# Binder mutations against a bacterial peptidase M24 domain-containing protein

An arginine stands out on one strand of the target site, a positive charge beside a stretch of isoleucine and valine side chains. The target is a bacterial peptidase M24 domain-containing protein, and the starting design is a helical minibinder of 78 residues. All structures and binding effects described here are computed, not measured.

Target sequence: MDHYRAHKATTYHPPIVARNAHSGNPHYETGTGDDTAIRQDDLVLIDQWCKVDRPQSVYSDLTRMGYVGTEVPDRYAEVFAVVAAARDAAIACVREAFAEDRLLQGWEVDQACRDVIVEAGFGEAYIHRTGHSIGQEVHGNGANMDNLETHEQRRVMRNTCFSIEPGIYLPEFGIRSEVNVFVDGDGAVHVTGGPCQEAIVPILATN

Starting design: MDDDDEDDLEEVVEEFRKLMESGPDDPEEILEMFKGMLKKAKSLKGLIVRFFFFIDFFPELEPEAQKIFKDYWEKMDN

Each step mutates the template, the best design so far, and is compared with it. Mutated positions always belong to the binder.

## 1. Position 52

Histidine in place of Phe52 ranks worse. From helix 3, the phenylalanine packs against the target's Ile46, Gly66, Val201 and Ile203, whereas the variant has no reliably modelled pose. This greasy patch probably suits a polar ring poorly.

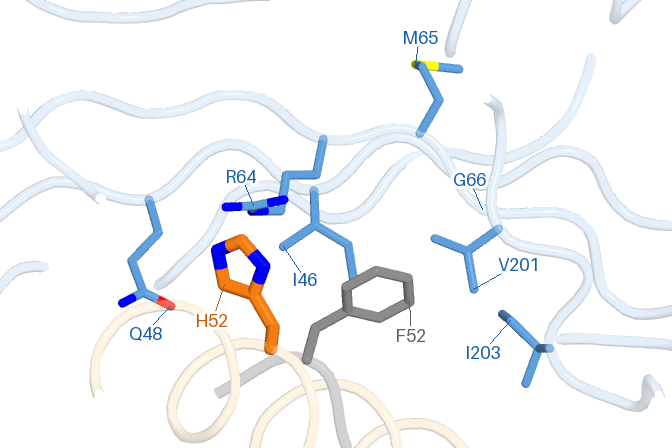
Histidine in place of Phe52 near target Ile46, Gly66, Val201 and Ile203, with the old side chain gray, the new one orange and target residues blue. Only one of the repeated predictions is pictured each time, with dashes for its possible hydrogen bonds; the text follows the consensus of the predictions, so the two can differ.

## 2. Positions 45, 53 and 57

With asparagine in place of Lys45, tryptophan in place of Phe53 and tyrosine in place of Phe57, the ranking is essentially unchanged. Asn45 trades a salt bridge to target Asp35 for a hydrogen bond to Ile38's backbone. Trp53 adds contact with target Gln48, while Tyr57 only grazes the surface. Gains and losses may cancel, and the template stays.

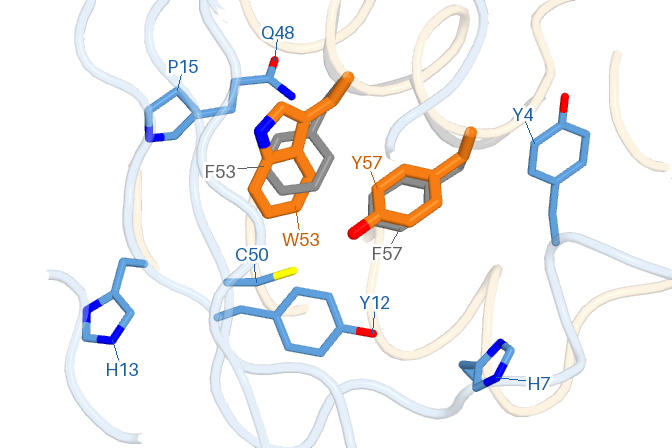
Tryptophan in place of Phe53 and tyrosine in place of Phe57, with target Tyr12, Pro15 and Gln48.

## 3. Positions 25, 60 and 62

Isoleucine in place of Asp25, lysine in place of Glu60 and glutamine in place of Glu62 give a far poorer predicted binder. Its placement is uncertain. Three negative charges disappear, including the one paired with target Arg5, but their effects cannot be separated.

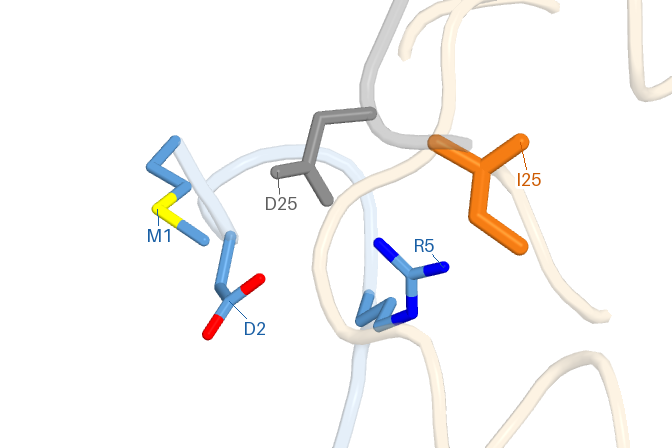
Isoleucine in place of Asp25, overlaid on the earlier pose near target Asp2 and Arg5.

## 4. Positions 24, 52 and 56

Tryptophan in place of Pro24, valine in place of Phe52 and tryptophan in place of Asp56 rank worse together. No dependable pose emerges. Valine may be too short for the hydrophobic patch, and Trp56 cannot reproduce the salt bridge to target Arg64, the strand arginine.

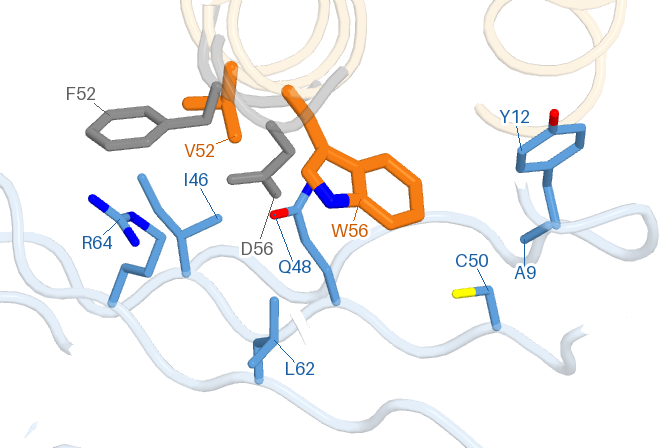
Tryptophan in place of Asp56 and valine in place of Phe52, with target Ile46, Gln48 and Arg64.

## 5. Positions 48, 53 and 63

Valine in place of Ile48, leucine in place of Phe53 and lysine in place of Pro63 make a better predicted binder. Val48 keeps target Ile38 and exchanges Ile203 for Ile46. Leu53 leaves target Tyr12 and Pro15 for Gln48, and Lys63 brushes Asn207. Smaller side chains may seat helix 3 more comfortably, though no mutation is isolated. All three enter the template.

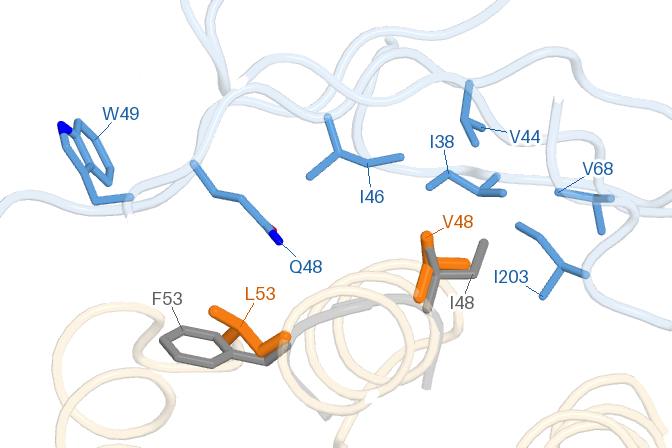
Valine in place of Ile48 and leucine in place of Phe53, with target Ile38, Ile46 and Gln48.

## 6. Position 49

Aspartate in place of Val49 ranks worse. The valine lies lightly against target Pro15 and Val17, and the aspartate only skims Val17. The binder shifts, and its Lys45 loses the salt bridge to target Asp35. A charge beside nonpolar residues is the likely cost.

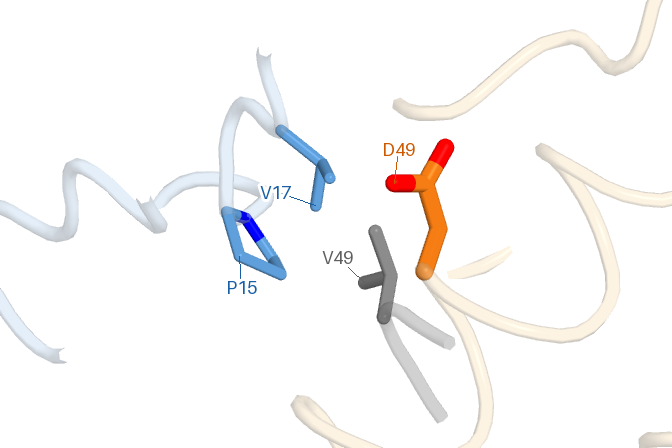
Aspartate in place of Val49, beside target Pro15 and Val17.

## 7. Position 69

Methionine in place of Phe69, on helix 4, ranks better and is carried forward. The ring packs against target Ile203 and Leu204, the methionine against Ile203 alone. The binder's Lys70 now reaches Leu204 and its Trp73 hydrogen-bonds to target Gln40, although the Asp35 salt bridge is lost. A flexible side chain may let these neighbors settle closer.

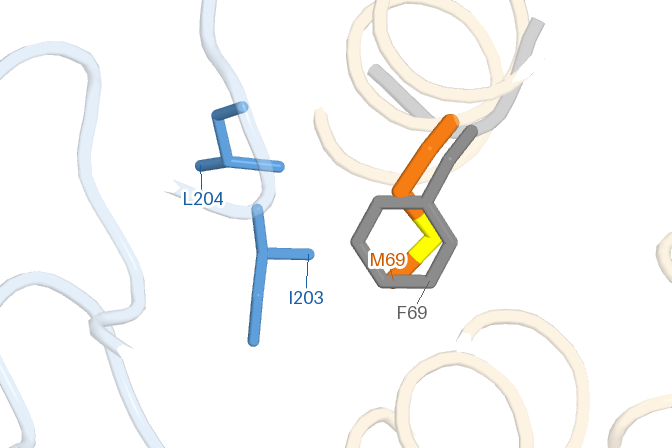
Methionine in place of Phe69, with target Ile203 and Leu204.

## 8. Positions 9, 30 and 45

The ranking holds level with valine in place of Leu9, lysine in place of Ile30 and alanine in place of Lys45. Val9 adds target Pro15 to its Pro14 contact, and position 30 has no steady partner. Ala45 gives up most of the packing on target Val17 and Ile38, and the pose shifts. The lysine appears dispensable, but the template stands.

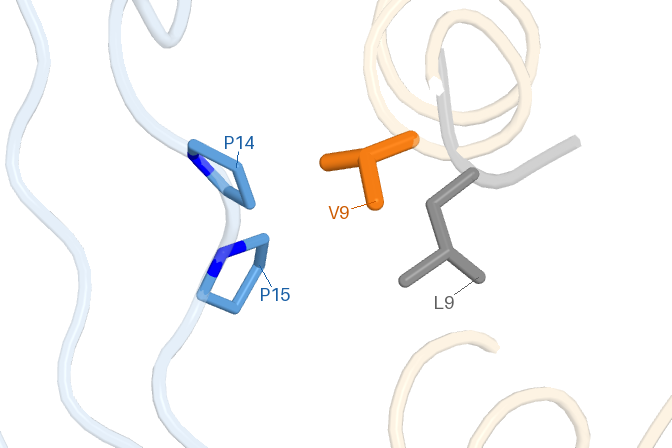
Valine in place of Leu9, with target Pro14 and Pro15.

## 9. Positions 21, 45 and 51

Leucine in place of Glu21, leucine in place of Lys45 and arginine in place of Phe51 rank far worse. Leu21 has no steady contact, and Leu45 adds target Thr36. Arg51 loses the ring's packing on target Val201 and Ile203, and the binder moves. Since position 45 tolerates other changes, a charge at this hydrophobic surface is the likeliest cause.

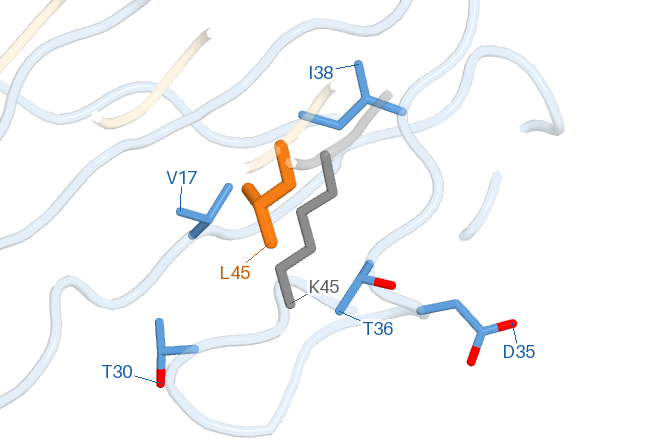
Leucine in place of Lys45, with target Val17, Thr36 and Ile38.

## 10. Positions 62, 66 and 67

A much poorer predicted binder results from glutamine in place of Glu62, glycine in place of Gln66 and tyrosine in place of Lys67. Gln62 packs on target Val201, and Tyr67 hydrogen-bonds to Thr206's backbone. Binder Gly66, however, loses the hydrogen bond to target Pro202's backbone and the packing on Ala205. Glycine may also loosen helix 4.

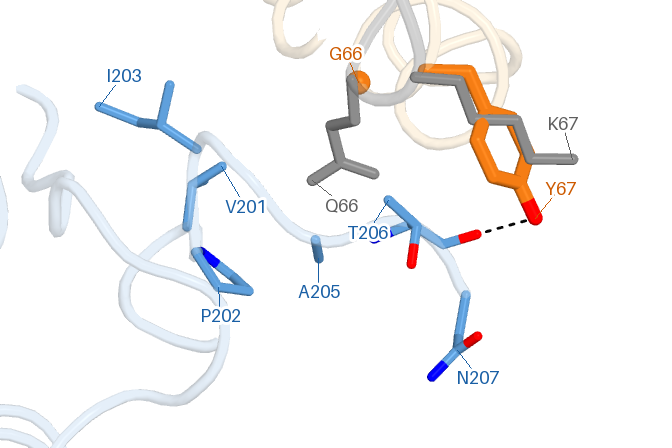
Glycine in place of Gln66 and tyrosine in place of Lys67, with target Pro202, Ala205 and Thr206.

## 11. Positions 13, 43 and 52

With glutamine in place of Val13, threonine in place of Ser43 and methionine in place of Phe52, the design ranks better. On helix 1, Gln13 keeps target Tyr12, adds Pro15 and hydrogen-bonds to His13's backbone. Thr43 makes no lasting contact. Met52 covers less than the ring but retains target Ile46, Arg64, Gly66 and Ile203. The new hydrogen bond plausibly helps, though credit cannot be divided. This becomes the template.

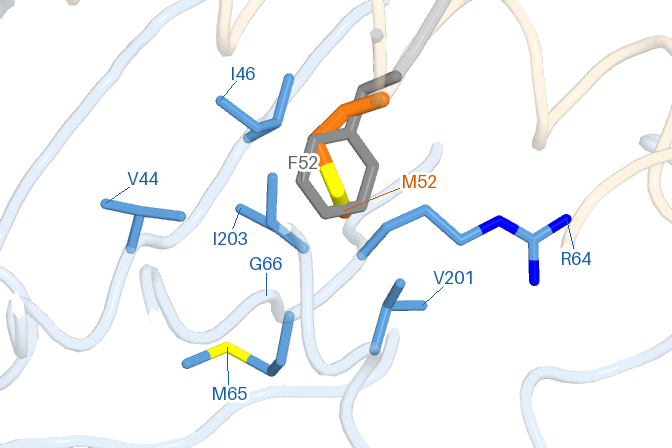
Methionine in place of Phe52, with target Ile46, Arg64, Gly66 and Ile203.

## 12. Positions 44, 56 and 57

Isoleucine in place of Leu44, alanine in place of Asp56 and histidine in place of Phe57 leave the ranking about where it was. Ile44 packs more closely on target Ile38. Ala56 forfeits the bonds to target Gln48 and Arg64, and His57 leaves Tyr4. Either these contacts matter little or new packing offsets them. None is retained.

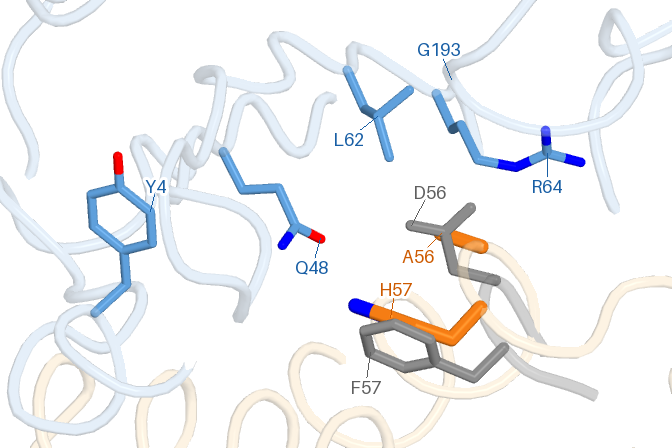
Alanine in place of Asp56 and histidine in place of Phe57, with target Tyr4, Gln48 and Arg64.

## 13. Positions 20, 33 and 61

Leucine in place of Met20, leucine in place of Met33 and threonine in place of Leu61 produce a comparable predicted binder. Leu20 rests on target Arg5 as the methionine does, and the other positions lack steady contacts. The template is unchanged.

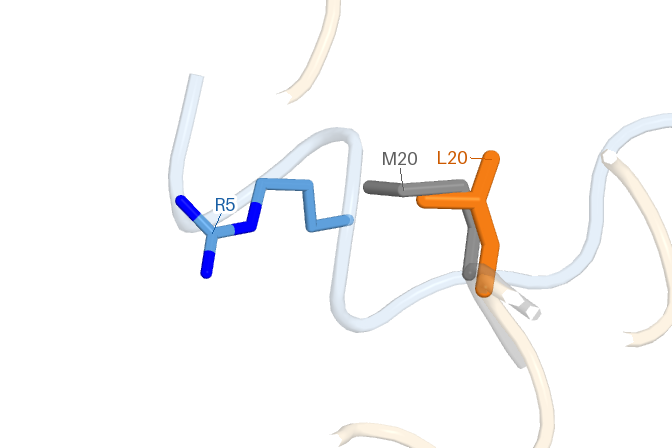
Leucine in place of Met20, beside target Arg5.

## 14. Positions 10, 48 and 70

Arginine in place of Glu10, tryptophan in place of Val48 and glutamine in place of Lys70 rank far worse. The original residues touch target Pro14, Ile38 and Thr206, respectively, but the variant cannot be placed with confidence. Crowding by tryptophan, where isoleucine and valine both fit, is a reasonable guess.

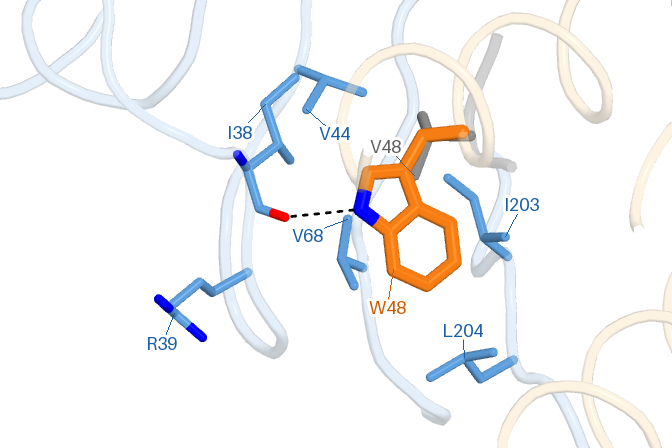
Tryptophan in place of Val48, with target Ile38, Val44 and Ile203.

## 15. Positions 52, 53 and 66

Phenylalanine in place of Met52, isoleucine in place of Leu53 and glutamate in place of Gln66 yield a far poorer predicted binder. Phe52 regains its broader packing, and Ile53 rests on target Gln48. Glu66 loses the hydrogen bond to target Pro202. Unlike glutamine, a charged glutamate cannot donate to a backbone carbonyl, which may explain the drop.

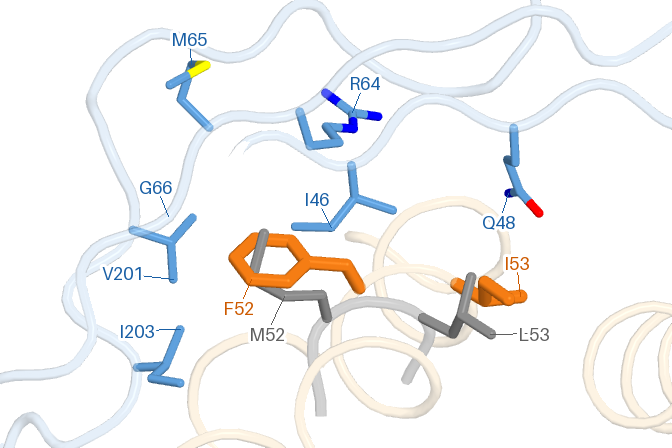
Phenylalanine in place of Met52 and isoleucine in place of Leu53, with target Ile46, Gln48 and Ile203.

## 16. Positions 10, 44 and 67

Valine in place of Glu10, phenylalanine in place of Leu44 and tyrosine in place of Lys67 rank about level with the template, which is kept. Val10 preserves contact with target Pro14, and Phe44 only grazes Ile38. Tyr67 packs on target Thr206 and hydrogen-bonds to Asn207 without evident benefit. Its tolerance here suggests the other mutations caused the decline in step 10.

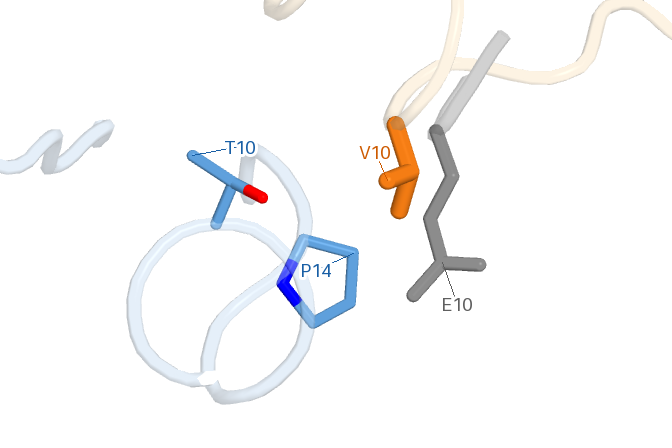
Valine in place of Glu10, with target Thr10 and Pro14.

## The final design

The best design comes from step 11 and carries Gln13, Thr43, Val48, Met52, Leu53, Lys63 and Met69. It ranks far better than the start, and its interface is predicted with confidence.

Final sequence: MDDDDEDDLEEVQEEFRKLMESGPDDPEEILEMFKGMLKKAKTLKGLVVRFMLFIDFFPELEKEAQKIMKDYWEKMDN

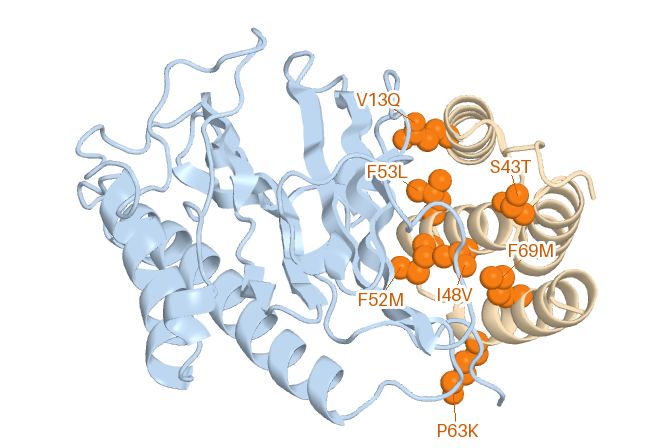
The final complex, with the target pale blue, the binder pale orange and side chains that differ from the start as orange spheres.

## What the target wants

The predictions favor hydrophobic side chains over the target's Ile38, Ile46, Val201 and Ile203. On the binder, that means a compact residue at 48, phenylalanine at 51, a long nonpolar residue at 52, methionine at 69 and an uncharged residue at 49. Binder Trp73 extends this surface to target Val68 and Leu204.

On either side, the preferred designs offer glutamines to the target's backbone: binder Gln13 to His13, and binder Gln66 to Pro202. The salt bridges to target Asp35 and Arg64 appear more negotiable, and extra contacts alone do not ensure a better rank.

The predictions argue against aspartate at binder position 49 and histidine at 52. Less certainly, because these mutations come in groups, they also disfavor arginine at 51, great bulk at 48, replacing Gln66 and stripping the negative charges from positions 25, 60 and 62.